# Fitting a nanobody to an ArnR1-like winged helix domain

The surface this nanobody covered was mostly helical: a hydrophobic patch of methionine, isoleucine and cysteine, bordered by tyrosines, amide side chains and a few lysines. It belonged to an ArnR1-like winged helix-turn-helix domain-containing protein from Methanosarcinales.

Target sequence: MGNMRRGKLEIIVDILNVVRKSDATKTAIVYNANLNFNRANQYLIMMMCIGLVEKDINKYSITDLGSEYLHKINDVNMMFSLENNSF

Starting nanobody: QVQLQESGGGLVQPGGSLTLSCAASGYLSNLLAVGWFRQAPGKENEGVAAINIRTGRTTYADSVKGRFTISRDNAKDTVYLRMNSLKPEDTAIYYCASLEQLSPFLFGLKYWGQGTQVTVSS

No experiments stand behind these structures or binding outcomes; all are predictions. Numbering is sequential along each chain and follows no antibody scheme.

At the start, the binder's framework residue Phe37 and CDR3 residues Leu99 and Leu109 gathered around target Met46, while CDR2 covered target Ile45, Met48 and Cys49. Each variant was made from the template, meaning the best design up to that point.

## p.Asn52Asp

For predicted binding, p.Asn52Asp was beneficial. In CDR2, Asn52 had touched target Cys49 and hydrogen-bonded to its backbone, whereas Asp52 rested against target Ile50. Giving up a hydrogen bond did not obviously explain the gain. Asp52 entered the template.

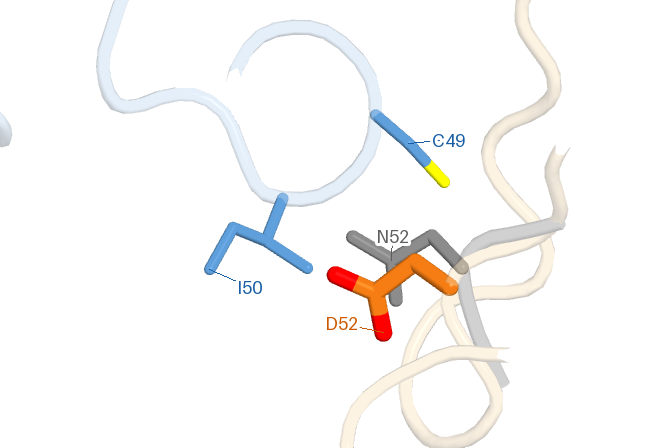
The p.Asn52Asp site, with the old side chain gray, the new one orange, and target Cys49 and Ile50 blue. The close-ups each come from a single predicted structure, whose polar contacts are dashed; the description keeps to bonds found in a majority of the models.

## p.Ala97Leu and p.Phe105Ser

Next came p.Ala97Leu with p.Phe105Ser, which worsened modelled binding. In CDR3, the longer Leu97 reached target Gln42. Ser105 exchanged phenylalanine's contact with target Val76 for one with Ile73 and a backbone hydrogen bond to Tyr69. Either substitution could have been responsible, and neither was kept.

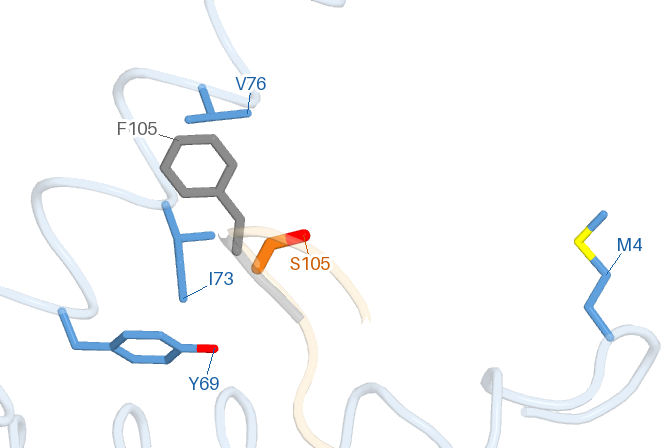
The p.Phe105Ser site with target Tyr69, Ile73 and Val76.

## p.Ala33Gln and p.Leu99Ile

With p.Ala33Gln and p.Leu99Ile, binding was expected to fall far below the template's. CDR1's Ala33 had grazed target Met46, Cys49 and Ile50, and binder Leu99 had pressed against Met46 and Ile50. The variant could not be placed reliably on the target, so its contacts were unknown.

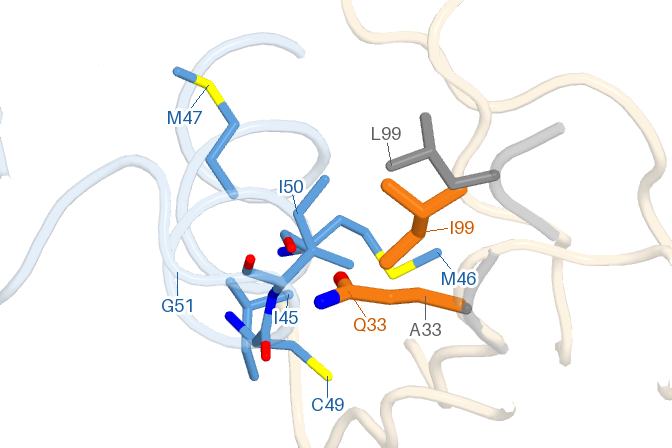
Substitutions p.Ala33Gln and p.Leu99Ile overlaid on the template's pose, near target Met46, Cys49 and Ile50.

## p.Arg57Tyr

The p.Arg57Tyr substitution yielded a binder predicted to grip about as firmly as the template. CDR2's Arg57 had skimmed target Met48, Cys49 and Gly51. Tyrosine settled more closely against Cys49 without evident benefit, and arginine stayed.

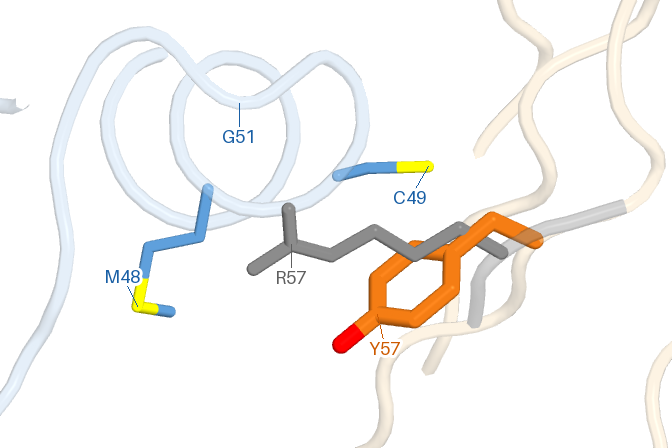
The p.Arg57Tyr site with target Met48, Cys49 and Gly51.

## p.Val34Ala

With p.Val34Ala in place, the modelled binder underperformed the template. Both side chains at this CDR1 position only brushed target Met46, so the contacts offered no explanation. The smaller alanine may have weakened packing inside the nanobody.

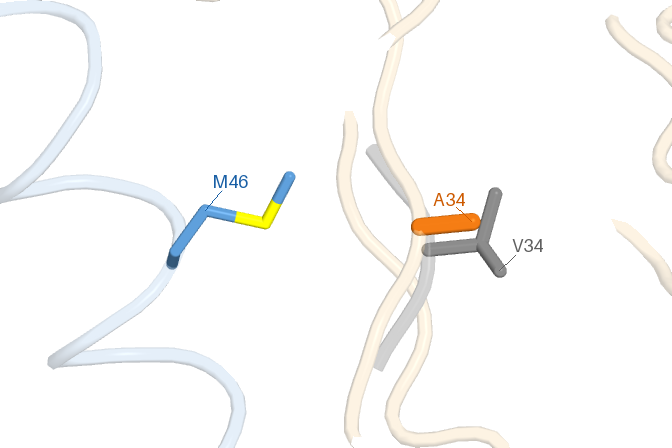
The p.Val34Ala site beside target Met46.

## p.Tyr111His

The calculations suggested that p.Tyr111His had little effect on recognition. Binder Tyr111 had leaned on target Gln42 and hydrogen-bonded to it, while histidine hardly reached it. That bond therefore seemed dispensable, although the template kept tyrosine.

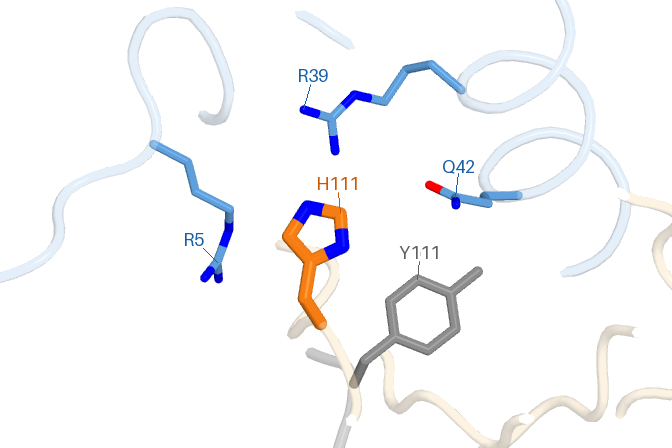
The p.Tyr111His site with target Arg5, Arg39 and Gln42.

## p.Leu99Ile

On its own, p.Leu99Ile was highly detrimental to predicted binding. Leucine had spanned target Met46 and Ile50, but isoleucine held only Met46. Other contacts shifted: binder Leu32 picked up target Ile50, while binder Phe37 lost Met46 and binder Leu109 lost target Tyr43. Isoleucine is leucine's isomer, branching closer to the backbone, so the problem was probably shape.

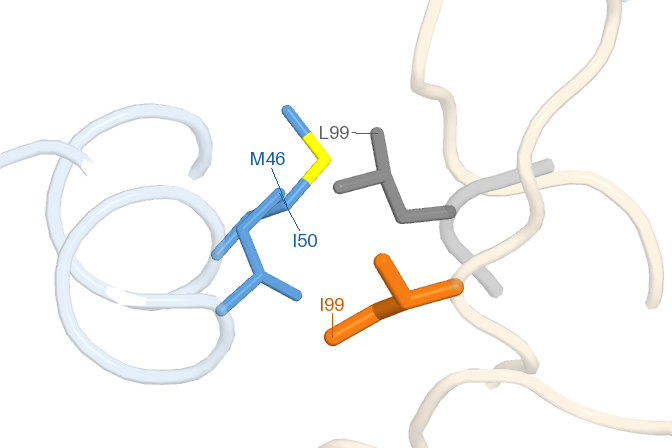
The p.Leu99Ile site with target Met46 and Ile50.

## p.Phe105Tyr

Then came p.Phe105Tyr, which left computed binding roughly unchanged. Tyrosine preserved the ring's contact with target Val76, touched Ile73 and made a backbone hydrogen bond to Tyr69. The extra hydroxyl seemed tolerated, but was not adopted.

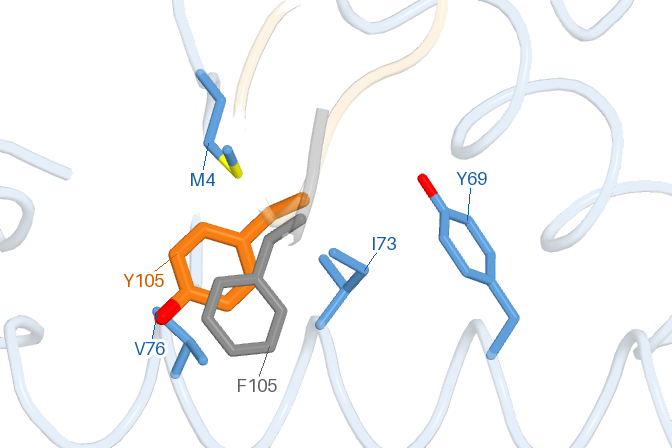
The p.Phe105Tyr site with target Tyr69, Ile73 and Val76.

## p.Leu99Asn and p.Phe107Gly

Once p.Leu99Asn and p.Phe107Gly were introduced, expected binding dropped sharply. Polar Asn99 had no stable contact to replace leucine's hold on target Met46 and Ile50. Binder Phe107 had lain against target Ile12, Ile50 and Tyr69, whereas glycine merely grazed Lys8 and Ile12. Removing two hydrophobic side chains probably hollowed out the interface.

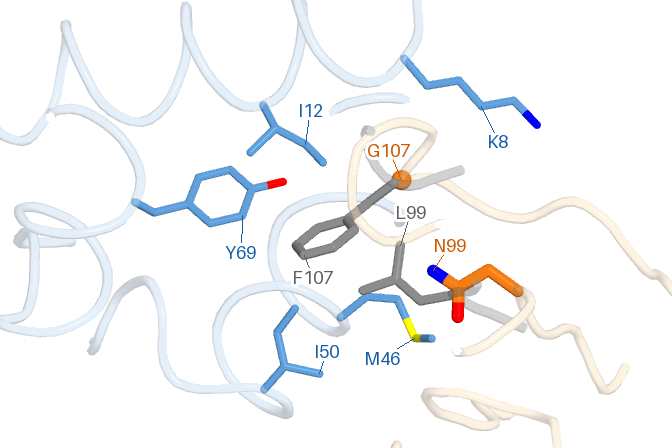
Substitutions p.Leu99Asn and p.Phe107Gly with target Ile12, Met46, Ile50 and Tyr69.

## p.Phe105Val

The p.Phe105Val variant was predicted to hold the target about as firmly as the template. Valine touched target Ile73 instead of Val76, and its backbone hydrogen-bonded to Tyr69. An aromatic ring thus seemed optional here, though phenylalanine remained.

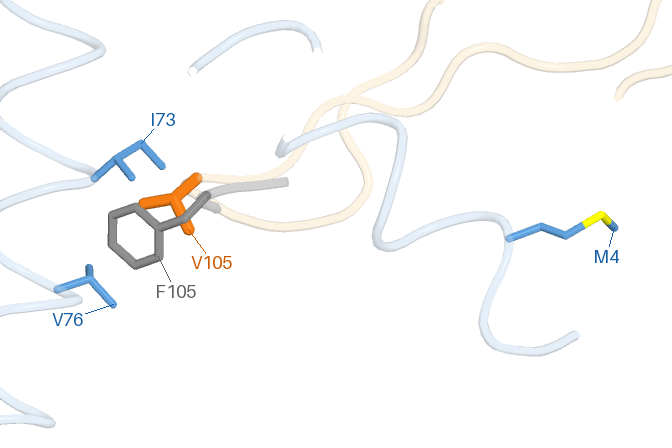
The p.Phe105Val site with target Met4, Ile73 and Val76.

## p.Gly108Glu

Carrying p.Gly108Glu, the nanobody was predicted to outbind the template. CDR3's Gly108 had scarcely reached target Lys8, but glutamate lay against it. Opposite charges may have helped, although no salt bridge appeared. Binder Leu32 and Phe105 also gained contacts with target Ile50 and Lys72, respectively, and binder Asn45 hydrogen-bonded to target Gln42. Glu108 joined Asp52 in the template.

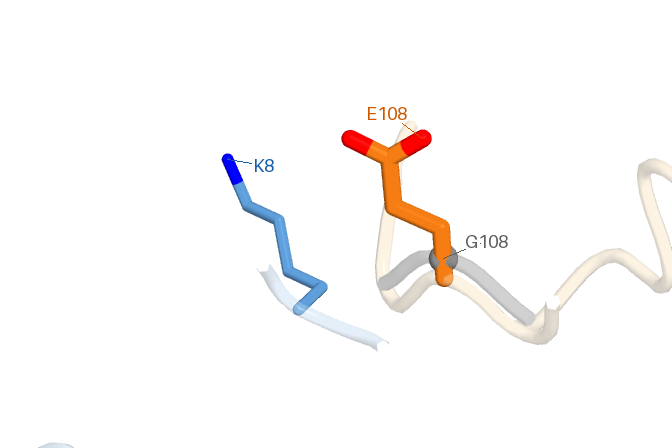
The p.Gly108Glu site beside target Lys8.

## p.Leu99Ile and p.Phe107Asn

Modelling suggested that p.Leu99Ile with p.Phe107Asn greatly hindered recognition. Binder Ile99 again missed target Ile50. Asn107 replaced the ring's packing against target Ile12, Ile50 and Tyr69 with a Leu9 contact and a hydrogen bond to Tyr69. Since p.Leu99Ile alone had already been very costly, the asparagine's effect remained unclear.

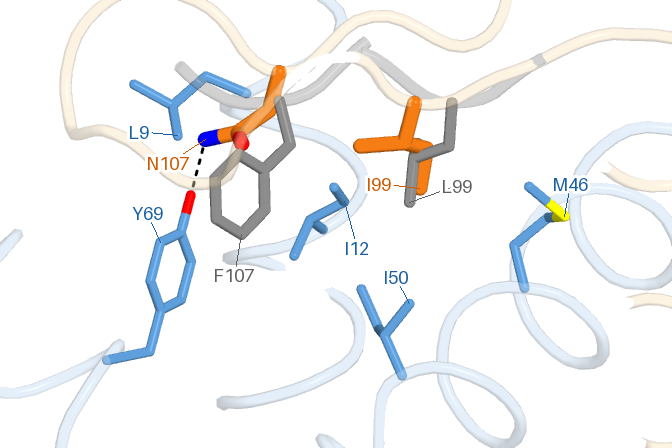
Substitutions p.Leu99Ile and p.Phe107Asn with target Leu9, Met46, Ile50 and Tyr69.

## p.Leu32Ile and p.Val34Ile

Together, p.Leu32Ile and p.Val34Ile were beneficial for computed binding. Their own contacts did not show why: binder residue 32 loosened against target Ile50, and residue 34 still only brushed Met46. Elsewhere, binder Ala50 gained target Met46, while binder Glu108 left target Lys8. Subtle repacking around CDR1 was one possible cause. Both substitutions were carried forward.

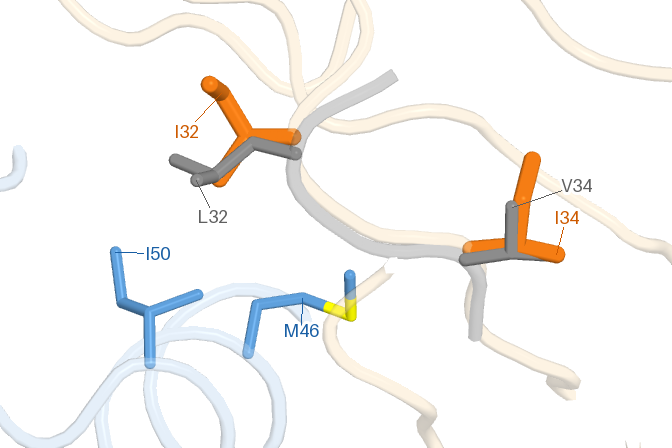
Substitutions p.Leu32Ile and p.Val34Ile with target Met46 and Ile50.

## p.Gln101Ala and p.Phe107Leu

Another variant paired p.Gln101Ala with p.Phe107Leu, which left predicted binding about level. Binder residue 101 had no lasting target contact in either form. Leu107 met target Ile12 and Tyr69 just as phenylalanine had, suggesting that another sizeable hydrophobic side chain could serve. The template was unchanged.

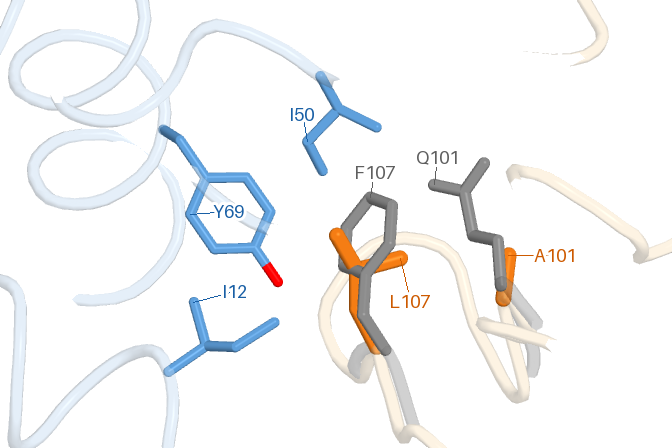
Substitutions p.Gln101Ala and p.Phe107Leu with target Ile12, Ile50 and Tyr69.

## p.Leu99Thr and p.Leu109Met

After p.Leu99Thr and p.Leu109Met, binding was expected to decrease steeply. The shorter Thr99 lost target Ile50 and hardly reached Met46. Binder Met109 retained target Tyr43 and Met46, but lacked leucine's Gln42 contact and backbone hydrogen bond to Tyr43. The pair probably loosened the center of the interface.

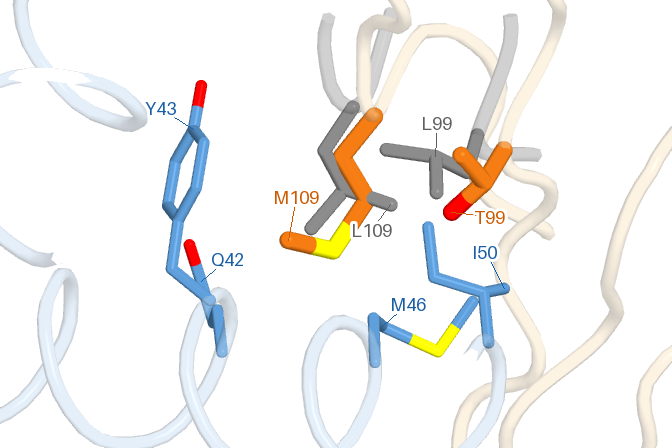
Substitutions p.Leu99Thr and p.Leu109Met with target Gln42, Tyr43, Met46 and Ile50.

## p.Ala33Phe and p.Arg57Met

Combining p.Ala33Phe and p.Arg57Met yielded a far weaker predicted grip. Binder Phe33 pressed on target Met46, Cys49 and Ile50, where alanine had made only glancing contacts. Of arginine's light contacts, Met57 retained just target Cys49. Binder Phe37 and Ala50 both lost target Met46, and a salt bridge from binder Glu44 to target Lys26 disappeared. The added ring may have wedged the surfaces apart, though it was not tested alone.

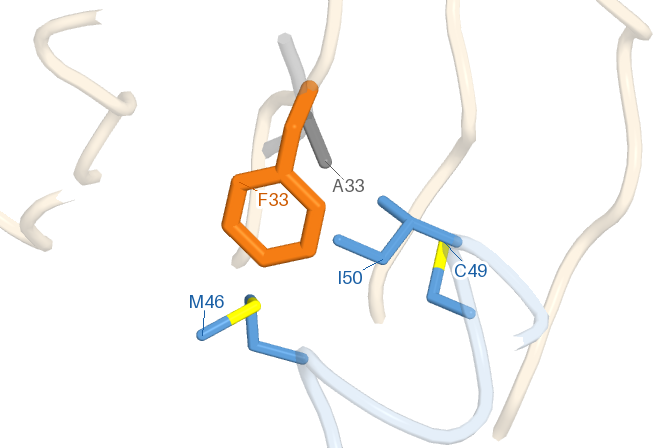
The p.Ala33Phe site with target Met46, Cys49 and Ile50.

## p.Ala33Leu and p.Leu109Ile

With p.Ala33Leu and p.Leu109Ile in place, the modelled binder fell far short of the template. The larger Leu33 pressed against target Met46 and Cys49. Binder Ile109 kept leucine's packing partners but lost the backbone hydrogen bond to target Tyr43. The Glu44 salt bridge vanished again, and binder Thr59 left target Ile45, suggesting a disturbance well beyond the substituted positions.

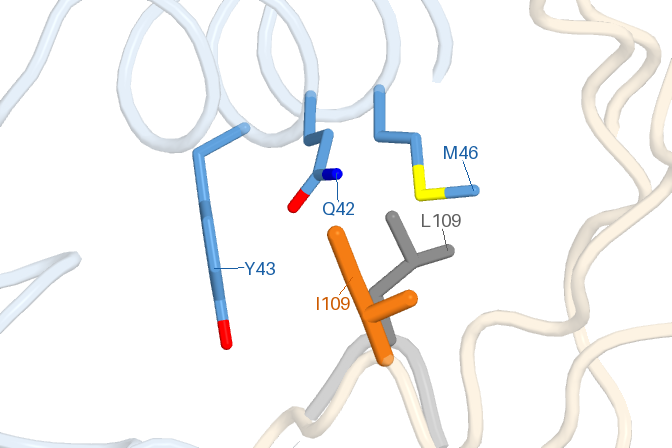
The p.Leu109Ile site with target Gln42, Tyr43 and Met46.

## p.Leu99Phe and p.Leu109Arg

The prediction for p.Leu99Phe with p.Leu109Arg was much poorer recognition. Binder Phe99 still spanned target Met46 and Ile50, but Arg109 abandoned target Gln42, Tyr43 and Met46 and only skimmed Lys8. Binder Glu44 and Asn45 lost polar contacts too. A charged side chain plausibly suited this hydrophobic site poorly, although the bulkier Phe99 could also have contributed.

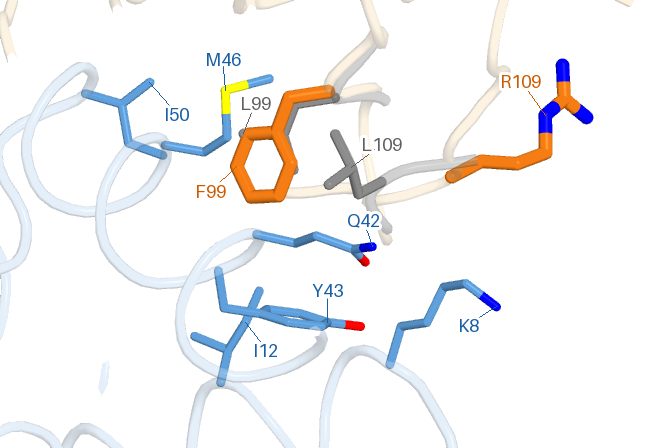
Substitutions p.Leu99Phe and p.Leu109Arg with target Lys8, Tyr43, Met46 and Ile50.

## p.Thr59Ile and p.Leu99Pro

As a pair, p.Thr59Ile and p.Leu99Pro were detrimental to predicted binding. CDR2's Ile59 covered target Ile45, Met48 and Cys49 as threonine had. Binder Pro99 kept target Met46 but lost Ile50, and contacts shifted along binder residues 105 to 107, perhaps because proline constrained the CDR3 backbone.

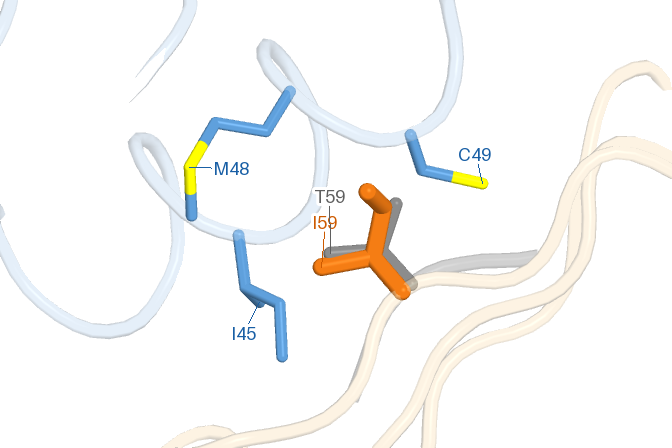
The p.Thr59Ile site with target Ile45, Met48 and Cys49.

## The resulting design

The best design carried p.Leu32Ile, p.Val34Ile, p.Asn52Asp and p.Gly108Glu. It was predicted to bind far better than the starting nanobody, with a confidently modelled interface.

Final nanobody: QVQLQESGGGLVQPGGSLTLSCAASGYLSNLIAIGWFRQAPGKENEGVAAIDIRTGRTTYADSVKGRFTISRDNAKDTVYLRMNSLKPEDTAIYYCASLEQLSPFLFELKYWGQGTQVTVSS

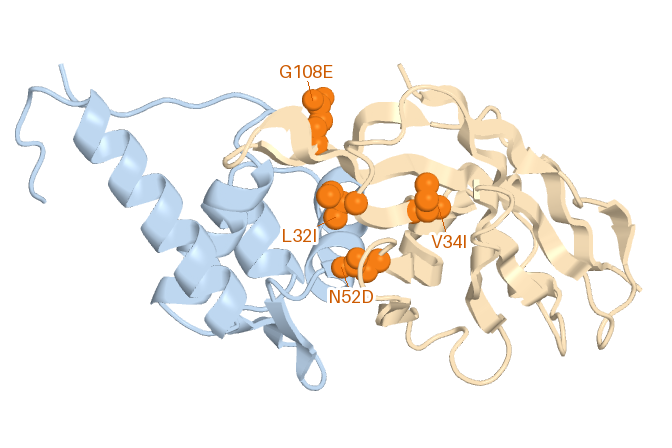
The final complex, with the target pale blue, the binder pale orange and the substituted side chains as orange spheres.

## What this target wanted

The predictions favored a closely fitted hydrophobic center. Binder Leu99 bridged target Met46 and Ile50, and every variant that replaced it fared worse, although only isoleucine was tested alone. Binder Leu109 covered target Gln42, Tyr43 and Met46, while binder Ala33 stayed small. Variants that replaced Leu109 or enlarged Ala33 all fared far worse, always with a second substitution present.

Around that center, binder Phe37, Ala50 and Thr59 supplied packing, and binder Glu44 and Asp62 formed salt bridges with target Lys26 and Lys55. Other binder positions were permissive: 105 accepted tyrosine or valine, 107 leucine, 57 tyrosine and 111 histidine.

The computed gains came from aspartate at binder position 52, glutamate at 108, and isoleucines together at 32 and 34. Overall, the predictions favored adjusting these surrounding positions, while avoiding alanine at 34, extra bulk at 33 and any reshaping of the two central leucines.